Our starting design is a 90-residue minibinder that lays a helix, one strand and a loop against multiple epidermal growth factor-like domains protein 10 from the oyster Ostrea edulis. The target sequence may be just one domain of that protein.

Here is the target: MELIKLSVMYLTFFLVKETFQNITARCDEGYYRNETSGTCIKCLPGYIGPNCSVPCVEGLYGNECQQQCPSSCSICNVIDGSCPKGLLVI

And here is the starting binder: GKVLEVKGRNYNLEVFRVDRDGKTLYYIVKIIRRSSGEVIFRVRVYLYSPRLIEYMIEKVAPDVSPELAIQFLYNAIYAVKRVKRLEAQQ

This is the structural model for those sequences.
């Protein structure tokens, strides 16, 4: 039942969030408000979720996390997929 | 069966498509901690349309914070969208 407090509230919030956008004046999920233009703009590469606050999971990058890191590295830059020779790209 | 695997440094993400009689019923997304092989997050995703998604979080390991679970959820949803996009290209 630990899943109830996480799953029920989060599932309800996520489903209802599509309808709550008009109440809070927030952009739809996957968009953020551009301070200069005042309009909702699609998340920049590397980010998804409400207010573009969620980085791509390790191994994915790009717009909507649609690109997979090169096979030569399991972690790459979430924006452009570049592979440093180190162990970690955040 | 498994239709996507993303290997990260700390986590693997796996997407399974569940079909019956040639129709896709839903997807299962697992986040696996690489150090232990433990499935630490599992969610079932029904993708009815681009704007109508239903999901049920089936497992969240006790040491996964609510903030991290939200990140896993959105990455799971976008991973399913990636699979759908790849399937449509066939």
């Amino acid at each position: 039942m630990e899943l109830i407090k996480l799953s029920v509230m989060y599932l309800t919030f996520f489903l209802v969030k599509e309808t709550f956008q008009n109440i809070t004046a927030r952009c739809d999920e996957g968009y953020y408000r551009n301070e200069t233009s005042g309009t909702c703009i699609k998340c920049l590469p590397g980010y998804i979720g409400p207010n573009c606050s969620v980085p791509c999971v390790e191994g994915l990058y790009g717009n909507e996390c649609q690109q997979q890191c090169p096979s030569s590295c399991s972690i790459c830059n979430v924006i452009d997929g570049s592979c440093p020779k180190g162990l970690l790209v955040i | 069966g498994k239709v996507l695997e993303v290997k990260g440094r700390n986590y693997n993400l796996e997407v399974f498509r569940v079909d019956r009689d040639g129709k896709t019923l839903y997807y299962i997304v697992k986040i696996i901690r690489r150090s232990s092989g433990e499935v630490i997050f599992r969610v079932r995703v029904y993708l009815y349309s681009p704007r109508l998604i239903e999901y049920m979080i089936e497992k969240v390991a006790p040491d996964v914070s609510p903030e991290l679970a939200i990140q896993f959820l959105y990455n799971a949803i976008y991973a399913v969208k990636r699979v759908k996009r790849l399937e449509a290209q066939q």

Nothing here is measured: the structures are predicted, and each effect comes from a model's assessment of the interface.

The site on the target is made of loops. Along the binder's helix, Q71 and Y74 rest on target V54, N75 hydrogen-bonds to the target backbone, Y78 meets target E29, I48 and E64, and R82 and R85 reach target Q66. Off the helix, binder V6 covers target G59 and L60, while R9 and N10 hold target E58. Mutations are always in the binder, and each trial is compared with the running best.

The first trial pairs G8A with N10K in the loop. G8 grazes target E58 and S74, and N10 hydrogen-bonds to target E58. Provided both mutations are present, the binder's hold is predicted to loosen. No reliable pose emerges. The loop may need glycine's flexibility or asparagine's hydrogen bonding, but we cannot separate the two.

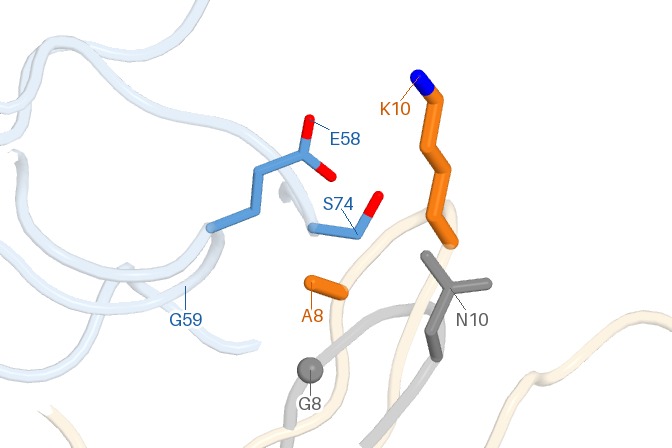
G8A and N10K near target E58, G59 and S74, with old side chains gray, new ones orange and target residues blue. Throughout, dashed lines are the polar contacts of just the one model drawn; the text goes by what most predictions agree on, which may be fewer bonds.

Next is M56I, at a strand position with no lasting target contact. The predicted effect on binding is neutral. Isoleucine makes no steady contact either, so we keep methionine.

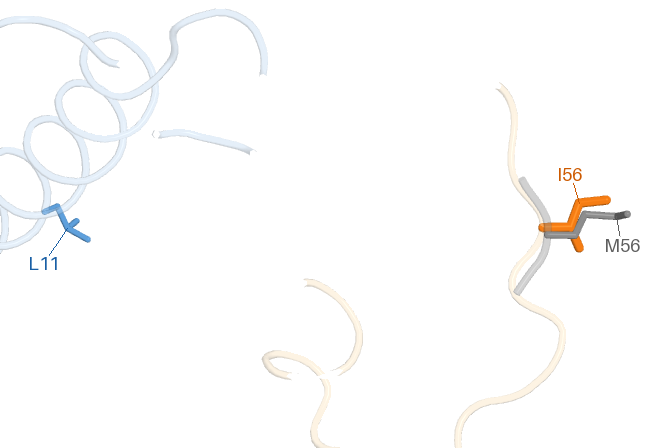
M56I with target L11.

Now take R85E. On the helix, R85 forms a salt bridge with target E64, and both hydrogen-bonds to and packs against target Q66. This variant shows reduced predicted binding, and the model cannot place it with confidence. Glutamate probably misses arginine's long, hydrogen-bond-donating reach, and a negative charge near target E64 may add to the trouble.

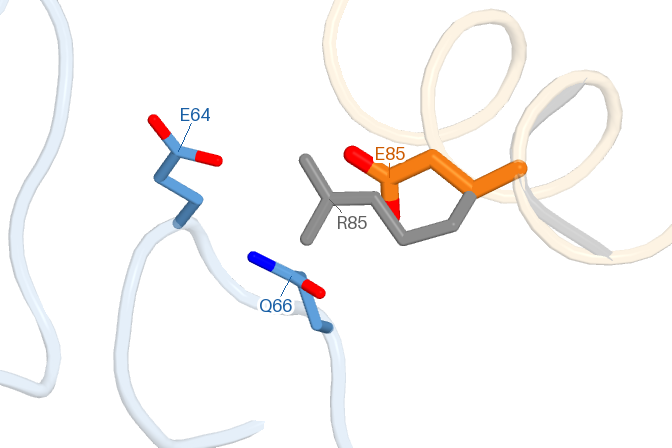
R85E overlaid on the earlier pose, beside target E64 and Q66.

V6P changes the strand residue lying against target G59 and L60. With proline there, we expect a looser hold. The pose becomes uncertain, plausibly because valine suits both a strand and that nonpolar patch, whereas proline disrupts a strand's backbone hydrogen bonding.

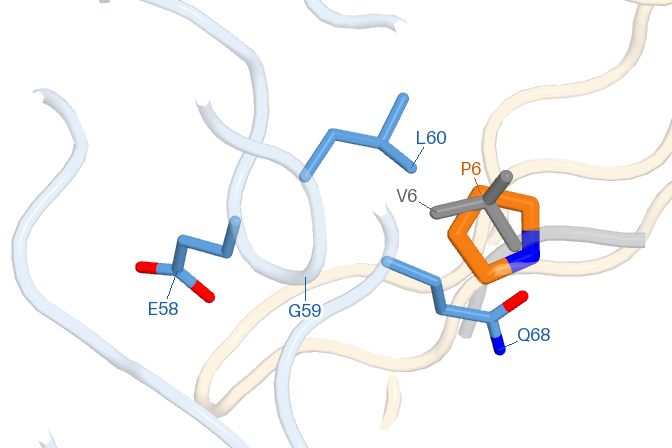
V6P near target E58, G59, L60 and Q68.

Trial five combines V6K and R85P, replacing the valine on target G59 and L60 and the arginine on target E64 and Q66. The computed effect is unfavorable, with no dependable pose. Either could be responsible: lysine brings charge to a nonpolar contact, and proline removes arginine's reach while likely straining the helix.

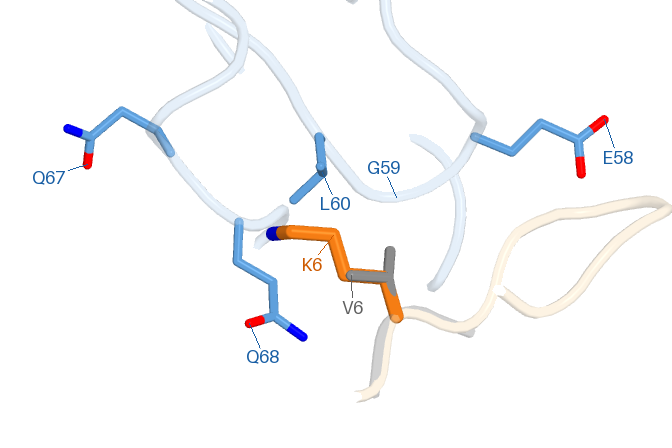
V6K overlaid on the earlier pose, near target E58, G59, L60, Q67 and Q68.

Then come I57V and Q71Y. I57 has no steady target contact, and Q71 leans on target V54. The variant shows greatly improved predicted binding and becomes the running best. The pose shifts, Y71 settles against target P55 and V57, and binder N10 loses its backbone hydrogen bond to target E58. An aromatic ring on proline and valine is an appealing explanation, especially as V57 in the binder still makes no steady contact, but neither mutation is tested alone.

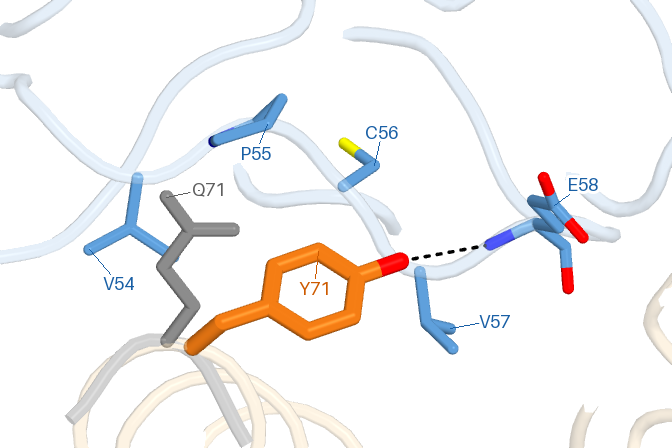
Q71Y beside target V54, P55, C56, V57 and E58.

On that new background we look at R82L. Here R82 lies against target L60 and Q66 and hydrogen-bonds to the backbone of the latter. With leucine, the predicted hold stays about the same. L82 keeps both packing partners, and it and binder Y78 make backbone hydrogen bonds to target Q66, while binder R85 loses its salt bridge to target E64. Gains and losses may cancel, and we stay with arginine.

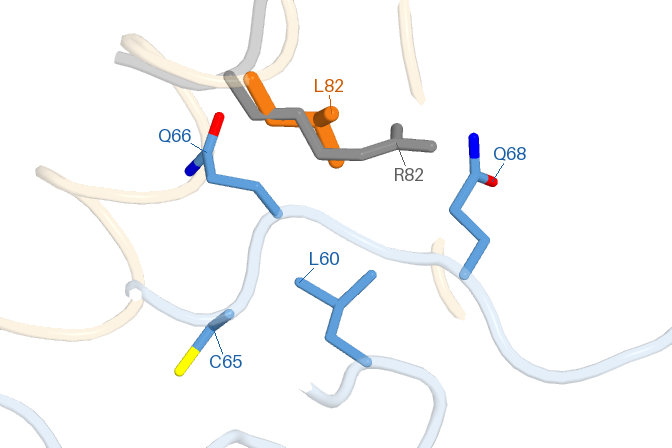
R82L among target L60, C65, Q66 and Q68.

K59Y changes a strand lysine that has no regular partner on the target. Its predicted effect is unfavorable. The tyrosine finds no partner either, so the contacts do not explain the drop.

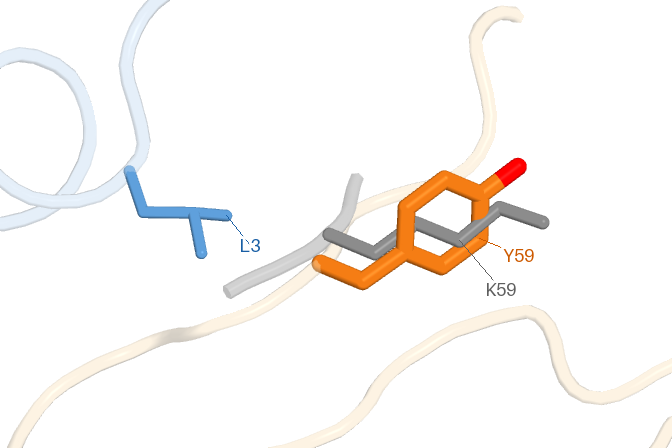
K59Y with target L3.

Trial nine brings N75D together with Y78W. N75 hydrogen-bonds to the backbone of target P55 and V57 and packs against target C56 and V57. Y78 hydrogen-bonds to target E29 and fits against target E29, I48 and E64. This variant shows sharply reduced predicted binding and no trustworthy pose. Aspartate lacks the amide that can donate to a backbone carbonyl, and tryptophan is bulkier and has no hydroxyl, so either might spoil the fit.

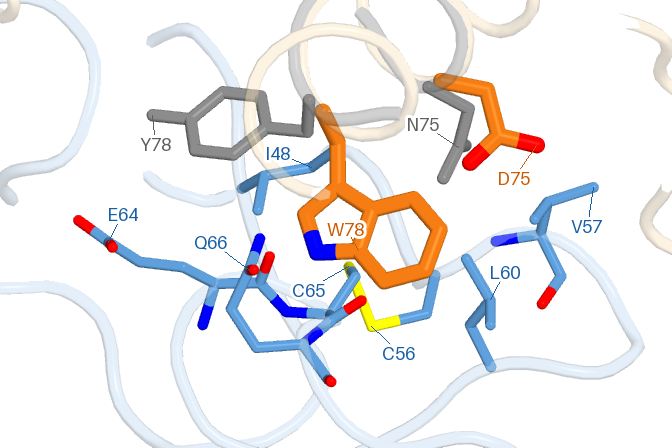
N75D and Y78W overlaid on the earlier pose, among target I48, C56, V57, L60, E64, C65 and Q66.

Y71R and Y78L replace the ring on target P55 and V57 and the ring on target E29, I48 and E64. Provided both are present, the hold is expected to loosen greatly. The model finds no convincing placement. Losing broad aromatic surfaces, along with the hydroxyl facing target E29, is a likely cause, though the share of each mutation is unknown.

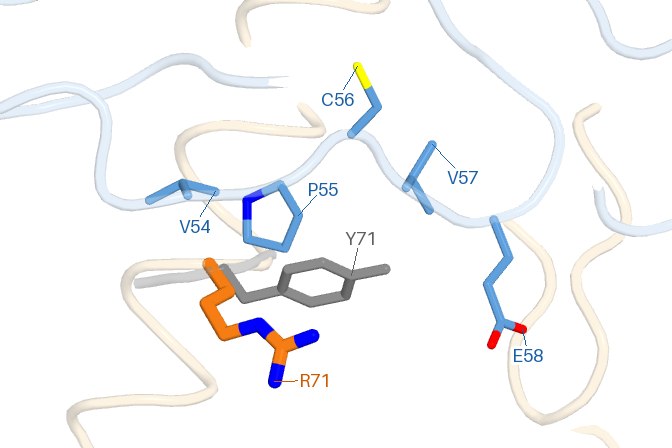
Y71R overlaid on the earlier pose, beside target V54, P55, C56, V57 and E58.

Next we have L52M with N75L. L52 is a strand residue without steady target contact, and N75 bonds to the backbone of target P55 and V57. The computed effect is strongly unfavorable, and the pose is unresolved. I suspect position 75, since leucine is close to asparagine in size but its side chain cannot hydrogen-bond. Still, L52M comes along with it.

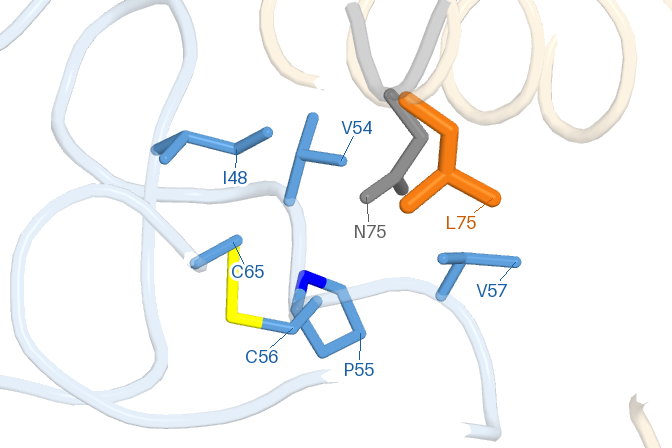
N75L overlaid on the earlier pose, among target I48, V54, P55, C56, V57 and C65.

Now consider Y74R and R85N. Y74 spreads over target E29, G49, P50 and V54, and R85 engages target E64 and Q66. The variant shows much weaker predicted binding, with no settled pose. Arginine may be a poor substitute for a ring on that largely nonpolar surface, and asparagine may be too short at position 85.

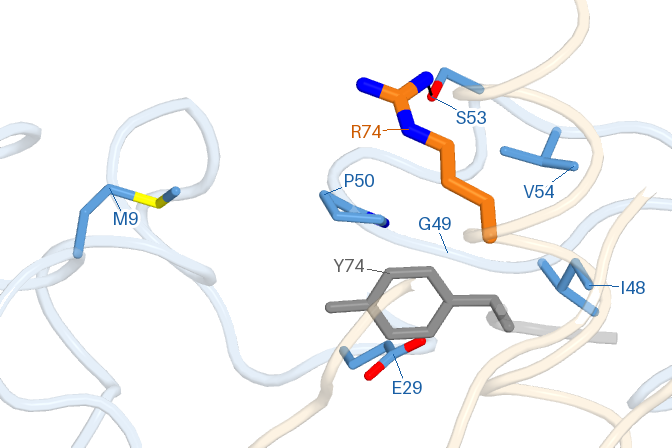
Y74R near target M9, E29, I48, G49, P50, S53 and V54.

Y46F and P66Y alter a strand residue and a helix residue, neither in sustained contact with the target. With both in place, the predicted hold is essentially unchanged. The new rings make no steady contact either, and we carry neither forward.

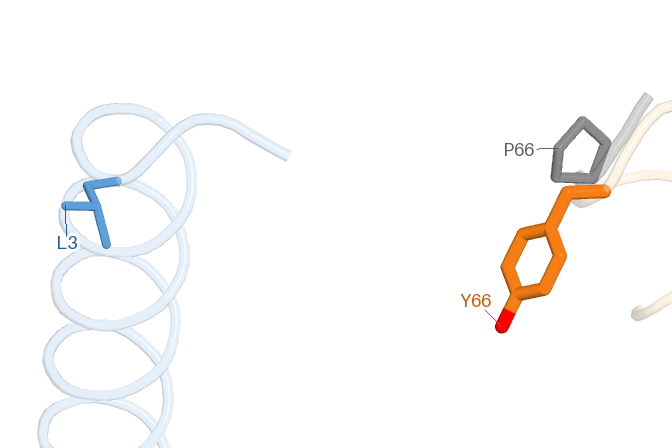
P66Y with target L3.

Trial fourteen joins G8K to N75I. G8 brushes target E58 and I75, and binder N75 grips the backbone of target P55 and V57. The predicted effect is highly unfavorable, and no credible pose appears. Once again a large loss accompanies removal of the amide, which suggests its hydrogen bonds matter, although replacing the loop glycine could also contribute.

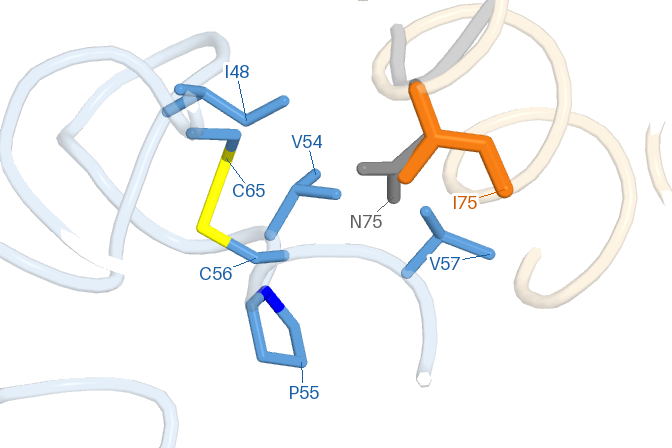
N75I overlaid on the earlier pose, among target I48, V54, P55, C56, V57 and C65.

L52S changes, by itself, a strand leucine that makes no steady target contact. This variant shows improved predicted binding and becomes the running best. Serine makes no steady contact either, so the interface offers no explanation for the gain.

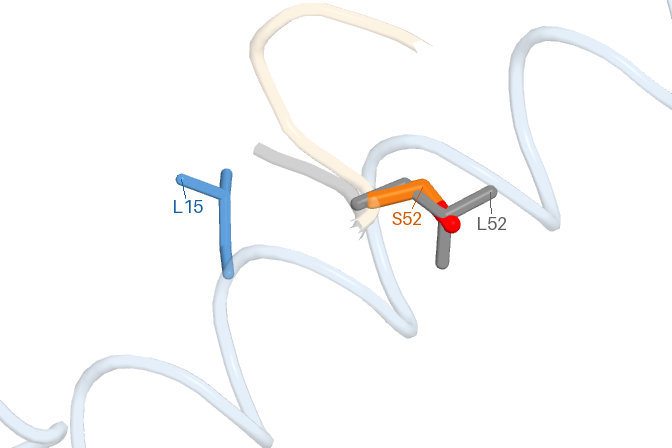
L52S with target L15.

Then we take I70E with R82L. I70 only skims target V54, while R82 rests on target Q66 and hydrogen-bonds to its backbone. Provided both are present, the hold is predicted to tighten, and this is our new running best. E70 lightly touches target P50, S53 and V54. L82 packs against target L60 and Q66, with a backbone hydrogen bond to Q66, and binder R85 gives up its salt bridge to target E64. R82L alone was neutral earlier, which points toward I70E or the combination, but the background now includes L52S as well.

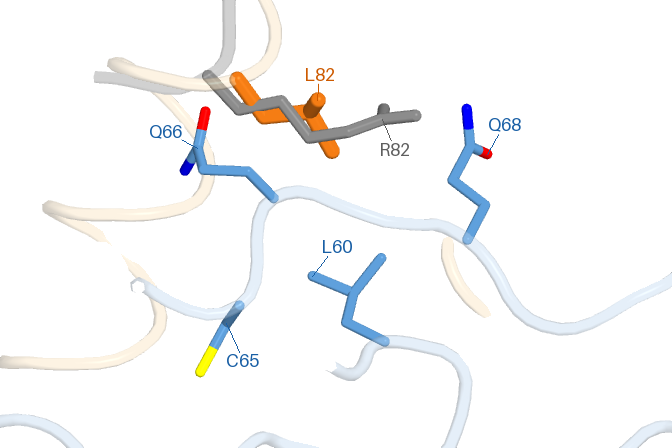
R82L next to target L60, C65, Q66 and Q68.

R85H replaces an arginine that now hydrogen-bonds to and lies against target Q66. The computed effect is strongly unfavorable, with no reliable pose. Since the salt bridge is already gone, arginine's value probably lies in its length and hydrogen bonding toward target Q66, which histidine would struggle to match.

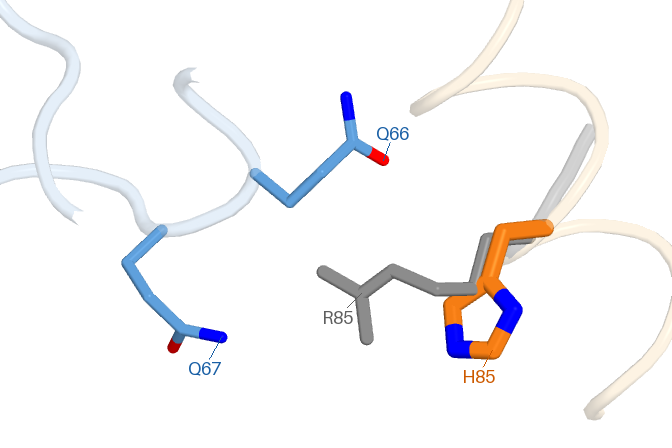
R85H overlaid on the earlier pose, beside target Q66 and Q67.

The best design overall therefore carries L52S, I57V, I70E, Q71Y and R82L. It is predicted to bind far better than the start, with a confidently modelled interface.

Here is its sequence: GKVLEVKGRNYNLEVFRVDRDGKTLYYIVKIIRRSSGEVIFRVRVYLYSPRSIEYMVEKVAPDVSPELAEYFLYNAIYAVKLVKRLEAQQ

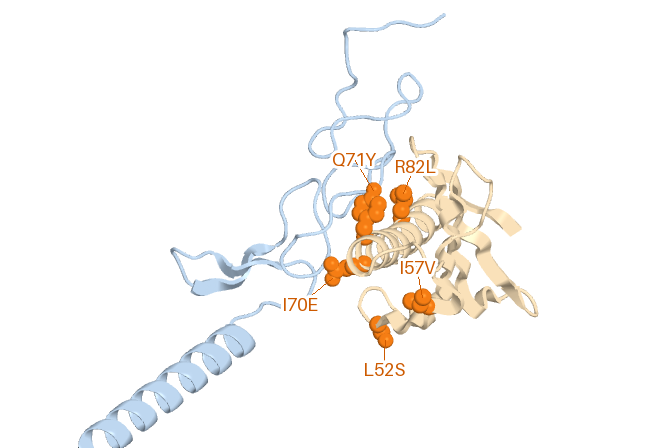
The whole final complex, with the target pale blue, the binder pale orange and side chains that differ from the start as orange spheres.

So what does this target want from a binder? The predictions favor a helix presenting tyrosines at 71, 74 and 78: the first on target P55 and V57, the second across target P50, V54 and their neighbors, and the third against target I48 and E64 with a hydrogen bond to target E29. Among them belongs an asparagine at 75, bonding to the target backbone. The evidence for these four comes from contacts and paired mutations, so individual credit stays uncertain.

The predictions also favor arginine at 85, reaching target Q66, while 82 accepts leucine or arginine. Off the helix, they favor valine at 6 on target G59 and L60, with the loop left intact so that R9 meets target E58 and I75. Serine at 52 helps for reasons the contacts leave open, and valine at 57 and glutamate at 70 each arrive in a favorable pair. The changes to avoid, on these predictions, are proline at 6, tyrosine at 59 and shorter or acidic side chains at 85, and probably also acidic or nonpolar replacements at 75 and swaps of the interface tyrosines.